# A nanobody against a CBS domain protein

Our target is a CBS domain-containing protein from Oxalobacteraceae, possibly one domain of a longer chain.

Target sequence: MDKPISTLMSPDVTTVRADDTIEAVGATLRSSGLTFVPVVDAPGDTVLGIISAEDIVRFEGAKRDPASVRAWEICSYKPVEVTADASACDVARLMVERQVHHVVVMDEDSLVGVVSSLDYVKEFIK

Starting nanobody: QVQLVESGGGLVQAGGSLRLSCAASGSISRIFMMGWYRQAPGKERELVAAILSSGKTMYADSVKGRFTISRDNAKNTVYLQMNSLKPEDTAVYYCNFVVDVPDSFFSEVYEYWGKGTPVTVSS

Predicted complex (target, then binder):
């Protein structure tokens, strides 16, 4: 599996906005079947962070009003970002080393895709 | 080696103001975000204000209209102007810089934290 990560990534990236409420973010994750979503300030902007379904579960346990809390307040600001021409093997090794299930794929400053552990599983069973 | 140093905390009466500063020692570039967190006793640390590399600012609803985040990029310094302070604002305030340094096919992400500056707002 030594091919560009761009061949494994999901290039049609669903994102949420920094000012979206957690209620809206949760709805997006549920309706899309996604386990995570990048947070951006505006379309075409750099990625601010990531919210996972696990983050939503943790938020629900905190008993805060999901209509009054915004994505930027709870997102993980340290997304692992990789270049689109990165080797899929190198990215997989990085994901294991950093113990992350998701990476964002960038072409210079542009978000061009996302990769999850499941994308590797899908590639394996092709 | 980068160290963050907060200053400007202290004791203030309700309704008063404080200005927090946080300066990075040493050479630092590619700052993605500067943030102010606070932690009251027995509570989790919460992000209350952030300024992105683009200059965009974001504020938690609890402080919006009362707190202003700003920066001086030449000095790698972030500020938090806190006006109309309430007893509920009592906490230790921490600054945080998130730095994104390219390394091969990915970027190394470094988080730097100050040691915190206590703010007490008396009624």
């Amino acid at each position: 599996m030594d091919k560009p990560i761009s061949t494994l990534m999901s290039p049609d990236v669903t994102t949420v906005r920094a000012d979206d409420t957690i209620e809206a973010v949760g709805a997006t994750l549920r309706s899309s079947g996604l386990t995570f979503v990048p947070v951006v300030d505006a379309p075409g902007d750099t990625v601010l962070g990531i919210i996972s379904a696990e983050d939503i579960v943790r938020f629900e346990g905190a008993k805060r009003d999901p209509a009054s809390v915004r994505a930027w307040e709870i997102c993980s600001y340290k997304p692992v970002e990789v270049t689109a021409d990165a080797s899929a093997c190198d990215v997989a090794r990085l994901m294991v080393e950093r113990q992350v299930h998701h990476v964002v794929v960038m072409d210079e400053d542009s978000l061009v895709g996302v990769v999850s552990s499941l994308d590797y599983v899908k590639e394996f069973i092709k | 080696q980068v160290q963050l140093v907060e200053s400007g905390g202290g004791l203030v009466q309700a309704g008063g103001s404080l200005r927090l500063s946080c300066a990075a020692s040493g050479s630092i570039s590619r700052i993605f975000m500067m943030g102010w967190y606070r932690q009251a006793p027995g509570k989790e640390r919460e992000l209350v204000a952030a300024i992105l590399s683009s200059g965009k600012t974001m504020y938690a609803d609890s402080v919006k209209g009362r707190f202003t985040i700003s920066r001086d990029n030449a000095k790698n310094t972030v500020y938090l102007q806190m006006n109309s302070l309430k007893p509920e604002d009592t906490a230790v305030y921490y600054c945080n810089f998130v730095v994104d340094v390219p390394d091969s096919f990915f970027s190394e992400v470094y988080e730097y934290w100050g040691k915190g500056t206590p703010v007490t707002v008396s009624s």

The site spans helices, strands and loops. It offers a largely hydrophobic patch around Val82 and Leu94, further greasy surface at Leu48, Trp72 and Tyr77, and charged residues including Asp41, Lys78, Glu81 and Arg98. Numbering is sequential along each chain and follows no antibody scheme.

Every structure and outcome here is a computed prediction, with no experiment behind it. Each variant mutates the binder and is compared with the best design so far.

## CDR3 and its neighbours

We begin with F32Y and F106L together. Phe32, in CDR1, rests against target Leu48, while Phe106, in CDR3, covers target Val82 and Leu94. Predicted binding is much weaker. The variant cannot be placed reliably on the target, so we have no contacts to read and cannot divide the blame.

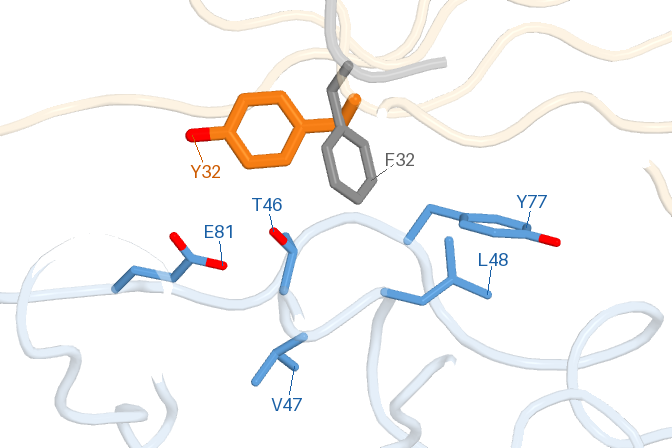
F32Y near target Leu48 and Tyr77, with the old side chain gray, the new one orange and target residues blue. Here and below, any dashes link polar atoms that lie close in one sampled model; the text follows the consensus of the predictions, so the two can differ.

Next, E108F replaces a CDR3 glutamate that forms a salt bridge with target Arg98. The modelled interface is about as good as before. The new ring lies against that arginine, so packing may compensate for the lost charge pair. We keep the glutamate.

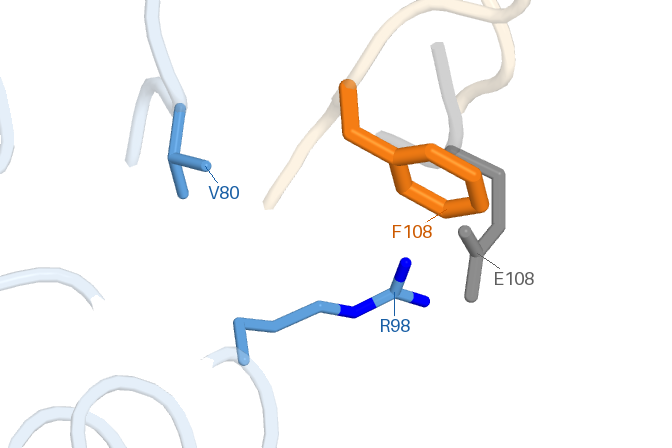
E108F beside target Val80 and Arg98, with the old binder laid onto the new pose.

Now take L52S with F105T. Leu52, in CDR2, contacts target Leu48. Phe105, in CDR3, sits among target Val82, Ala86, Asp90, Val91 and Leu94, its backbone hydrogen-bonded to Thr83. The modelled interface deteriorates sharply. Ser52 finds no stable partner, and Thr105 only grazes Val82, Thr83 and Ala86. Small polar side chains probably leave both hydrophobic surfaces poorly covered.

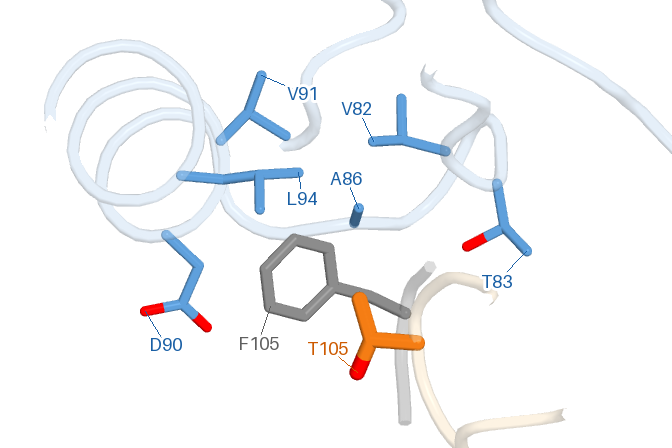
F105T among target Val82, Thr83, Ala86, Asp90, Val91 and Leu94.

Y59W and F106M change a CDR2 tyrosine that just brushes target Trp72 and the ring over target Val82 and Leu94. Here predicted binding is weaker. Trp59 remains peripheral, and Met106 holds Leu94 but loses Val82. A flexible chain may cover this patch less well than a ring, though either mutation could be responsible.

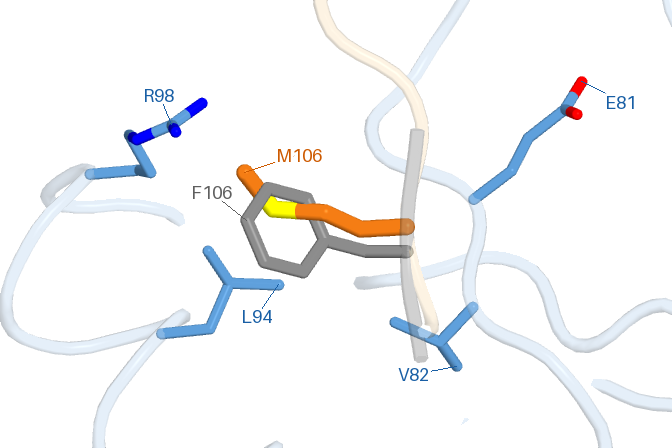
F106M near target Glu81, Val82, Leu94 and Arg98.

F105W enlarges the ring nestled between target Val82, Ala86, Asp90, Val91 and Leu94. The modelled interface improves, and this becomes the best design so far. Tryptophan keeps those neighbours and the backbone-to-backbone hydrogen bond with Thr83, although another bond to Thr83 disappears. Its broader ring presumably buries more hydrophobic surface.

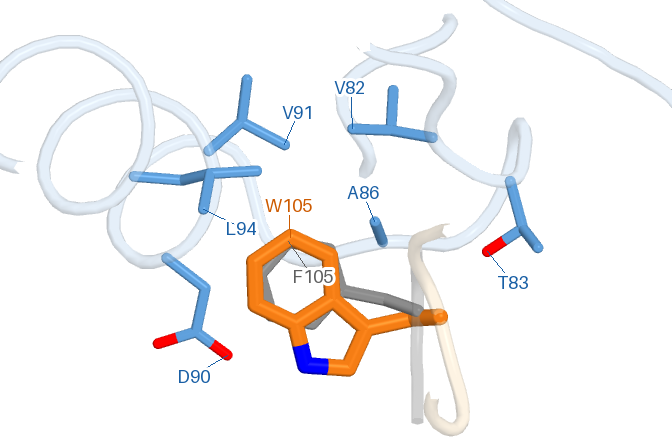
F105W against target Val82, Ala86, Val91 and Leu94, with Thr83 and Asp90 alongside.

## Around target Leu48, Tyr77 and Lys78

With Trp105 in place, L52S alone changes the leucine touching target Leu48. Predicted binding weakens. Serine again makes no lasting contact, and binder Met33 loses target Tyr77, although binder Glu108 settles against target Arg98. Serine is probably too small and polar to partner a leucine.

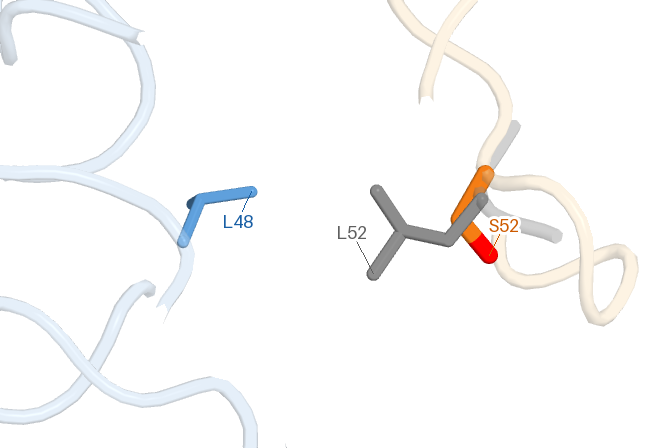
L52S opposite target Leu48.

M33Y and Y59L alter the CDR1 methionine lying against target Tyr77 and the tyrosine at the fringe of target Trp72. The modelled interface deteriorates. Both new residues keep much the same contacts. Elsewhere, binder Met58 reaches target Leu48, while binder Ser107 loses its backbone hydrogen bond with target Glu81. That suggests a shifted fit, which we cannot assign to either mutation.

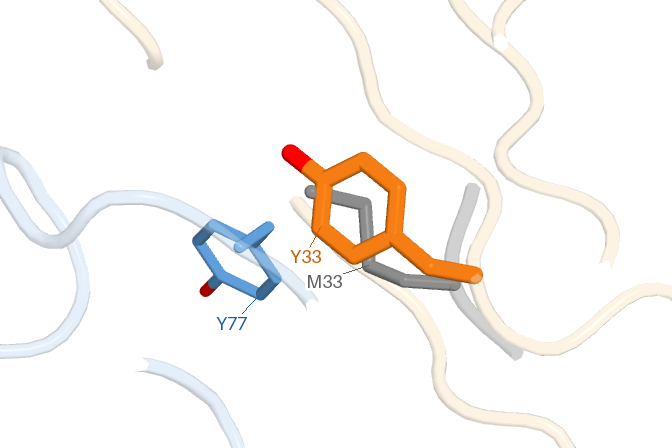
M33Y beside target Tyr77.

Consider D100P in CDR3. In the best design so far, Asp100 leans on target Lys78 and forms a salt bridge with it. Predicted binding becomes far weaker, and no dependable binding orientation emerges. Proline removes the charge and restricts the backbone, so it may also distort the loop.

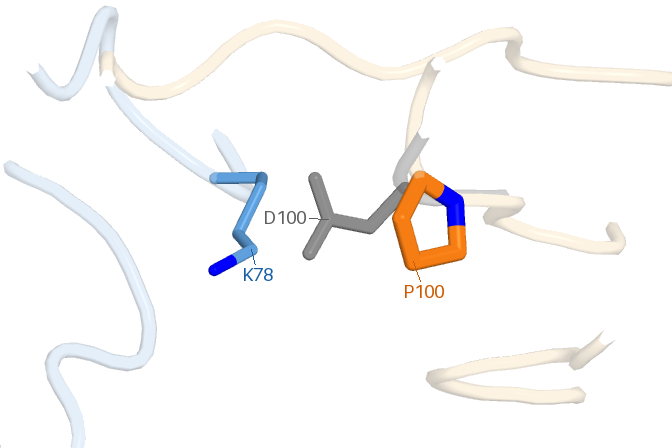
D100P near target Lys78, with the variant laid onto the earlier design's pose.

F32Y, now by itself, adds a hydroxyl to a ring that touches target Leu48 and Lys78. The result is weaker predicted binding. Tyr32 keeps Leu48, meets Thr46 and hydrogen-bonds to the backbone of Val47, but leaves Lys78. Binder Asp100 also loses packing against that lysine, while binder Glu108 gains some against target Arg98. The new hydrogen bond apparently does not repay the disturbance.

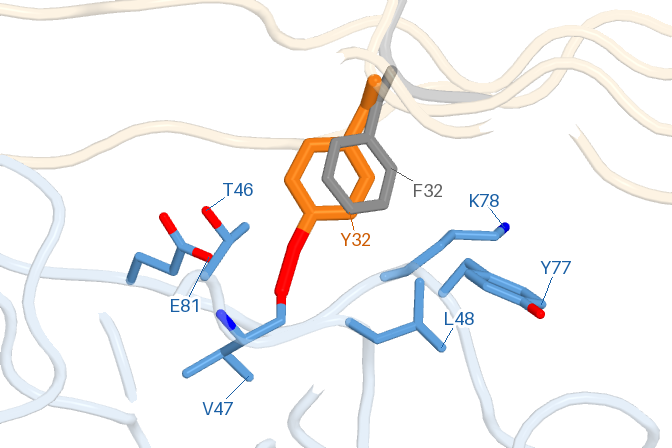
F32Y with target Thr46, Val47, Leu48, Tyr77, Lys78 and Glu81.

F32L instead puts an aliphatic chain in place of that ring between target Leu48 and Lys78. The modelled interface deteriorates badly. Leu32 only skims Thr46, Val47 and Leu48. New polar contacts form elsewhere, but the binder's salt bridges to target Asp41 and Arg64 vanish, and its Asp100 approaches the like-charged target Glu81. The phenyl ring seems to help seat the whole nanobody.

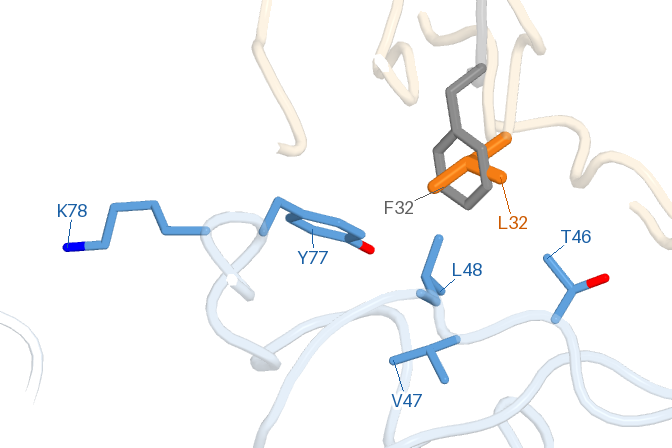
F32L facing target Thr46, Val47, Leu48, Tyr77 and Lys78.

With D100L, we return to the aspartate paired with target Lys78. Binding is predicted to be weaker. Leucine still touches the lysine but cannot form a salt bridge, which suggests that the charge contributes something packing alone does not supply.

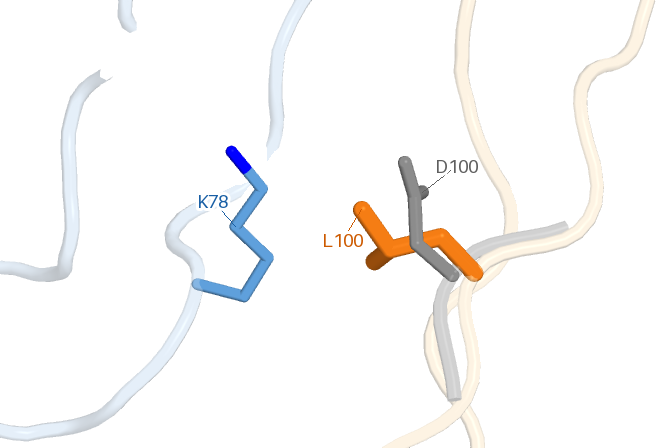
D100L next to target Lys78.

## CDR2 and the aromatic contacts

K56R changes a CDR2 lysine that lies against target Asp41 and forms a salt bridge with it. Predicted binding is stronger, giving us a new best design so far. Arginine bridges to both Asp41 and Asp19, probably because its broad guanidinium group can serve neighbouring carboxylates. Binder Val98 also reaches target Lys78, though binder Asp100 sits close to target Glu81.

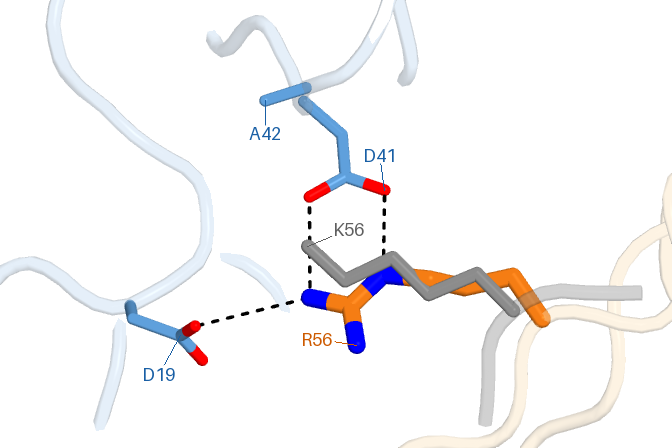
K56R near target Asp19, Asp41 and Ala42.

M33Q and F106Y add polarity where Met33 meets target Tyr77 and Phe106 meets target Val82 and Leu94. We see a large deterioration in the modelled interface. Both new residues retain their partners, and Gln33 even hydrogen-bonds to Tyr77. However, binder Val98 and Asp100 lose their packing against target Lys78, hinting at a less snug fit.

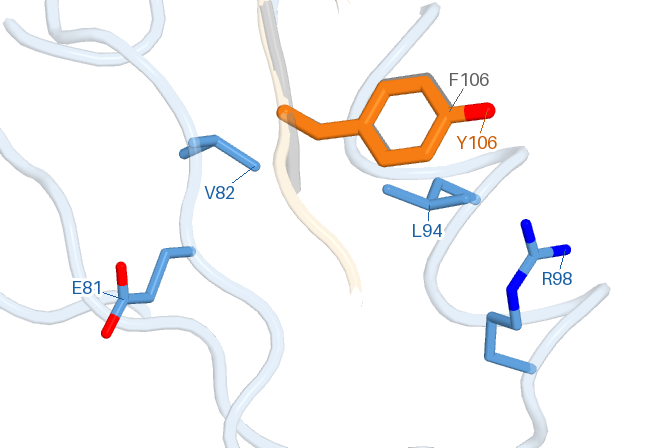
F106Y, made together with M33Q, near target Glu81, Val82, Leu94 and Arg98.

F106Y alone changes just the ring over target Val82 and Leu94. Predicted binding is essentially unchanged, and Phe106 stays. Tyrosine covers the same residues, although binder Val98 slips off target Lys78. The previous loss therefore points to M33Q, alone or in combination, perhaps because a polar amide is costly to bury against target Tyr77.

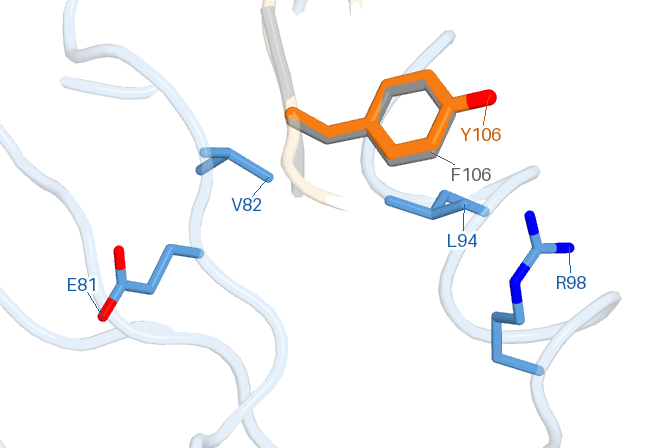
F106Y alone, with target Glu81, Val82, Leu94 and Arg98.

Next come M58F and V109A. Met58, in CDR2, touches target Trp72, and Val109, in CDR3, touches target Lys78. The modelled interface improves, and we carry both mutations forward. Phe58 spans target Ala18, Asp41, Leu48 and Trp72, while Ala109 retains Lys78. Binder Ser107 gains a hydrogen bond to that lysine, and binder Asp100 no longer crowds target Glu81, though some packing is lost elsewhere. The ring's wider reach is a plausible explanation, but neither mutation is tested alone.

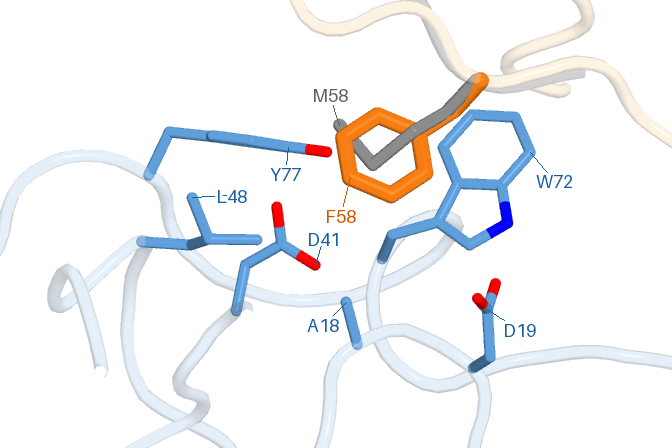
M58F among target Ala18, Asp19, Asp41, Leu48, Trp72 and Tyr77.

## CDR3 along the target surface

W105F with F106Y changes the adjacent rings on the patch around target Val82 and Leu94. Predicted binding holds about level, so neither is adopted. Phe105 loses Val82 but keeps its other partners, and Tyr106 adds a hydrogen bond to target Arg98. These effects may cancel, or tryptophan's advantage may depend on its surroundings.

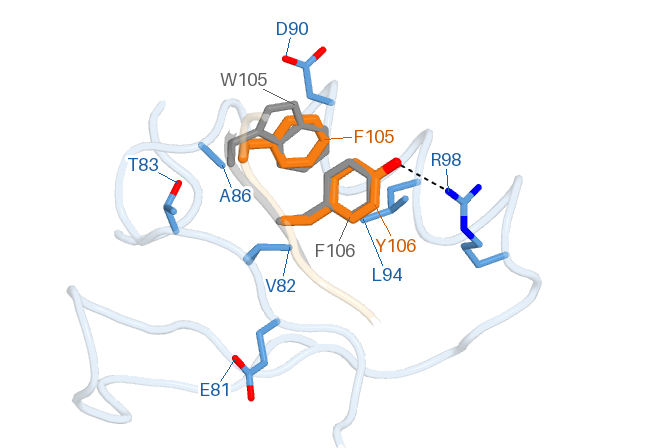
W105F and F106Y with target residues including Val82, Thr83, Leu94 and Arg98.

L52V shortens the side chain touching target Leu48, while A109R lengthens the one touching target Lys78. The modelled interface shows little net change, and the best design so far stands. Val52 scarcely reaches Leu48. Arg109 hydrogen-bonds to the target backbone at Val47, Leu48 and Tyr77, lies against Lys78 and Pro79, and forms a salt bridge with Glu81. But binder Phe32 and Asp100 lose Lys78, so gains and losses probably balance.

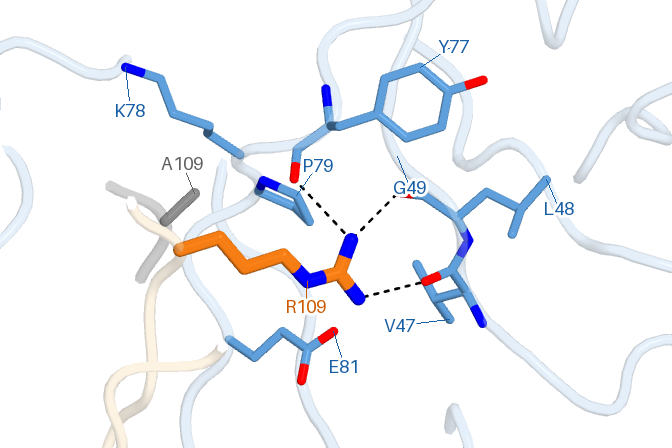
A109R among target Val47, Leu48, Tyr77, Lys78, Pro79 and Glu81.

A109T places a small polar side chain where alanine meets target Lys78. Predicted binding is weaker. Threonine keeps that contact and hydrogen-bonds to the backbone of target Tyr77. Yet binder Asp100 and Ser107 lose their polar links to Lys78, and binder Phe58 leaves target Leu48. Unlike arginine, threonine seems to offer too little in return for what it disturbs.

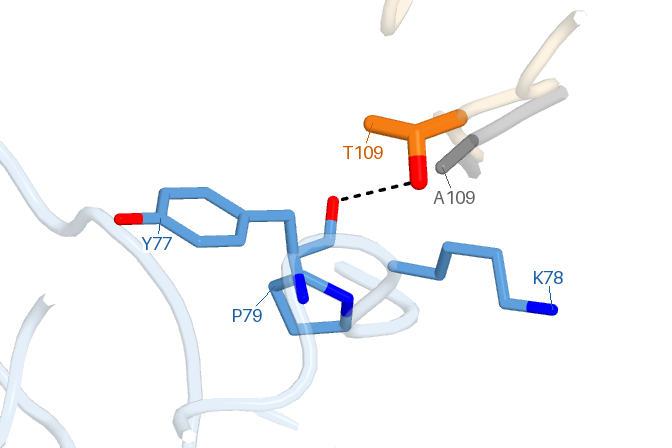
A109T beside target Tyr77, Lys78 and Pro79.

## The assembled complex

The overall best design carries K56R, M58F, F105W and V109A. Its predicted binding is far stronger than that of the starting nanobody, and its interface is modelled with confidence.

Final sequence: QVQLVESGGGLVQAGGSLRLSCAASGSISRIFMMGWYRQAPGKERELVAAILSSGRTFYADSVKGRFTISRDNAKNTVYLQMNSLKPEDTAVYYCNFVVDVPDSWFSEAYEYWGKGTPVTVSS

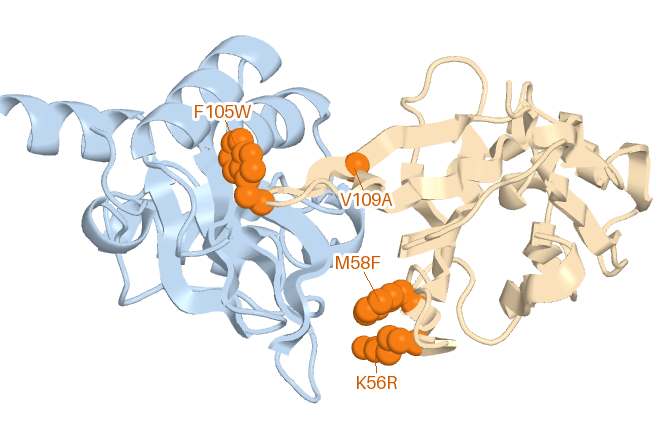
The whole final complex, with the target pale blue, the binder pale orange and the side chains that differ from the start as orange spheres.

## What this target wants

The predictions favor aromatic rings at binder positions 105 and 106, over the patch around target Val82 and Leu94. Tryptophan has the best support at 105, and either phenylalanine or tyrosine serves at 106. The CDR3 backbone also pairs with target Glu81 and Thr83.

Around target Leu48, Trp72 and Tyr77, they favor hydrophobic cover from binder Phe32, Met33, Leu52 and probably Phe58, supported by framework Leu47. Phe32 looks particularly sensitive, since both tyrosine and leucine weaken predicted binding.

For charges, they favor binder Arg56 between target Asp19 and Asp41, and binder Asp100 beside target Lys78. Position 108 accepts glutamate or phenylalanine against target Arg98. Alanine fits at 109, as does arginine in the one combination tried.

The predictions argue against small polar residues on the hydrophobic patches, proline at 100, threonine at 109 and probably glutamine at 33. Several variants gain a hydrogen bond yet have weaker predicted binding, so judge each new contact together with what it displaces, especially around target Lys78.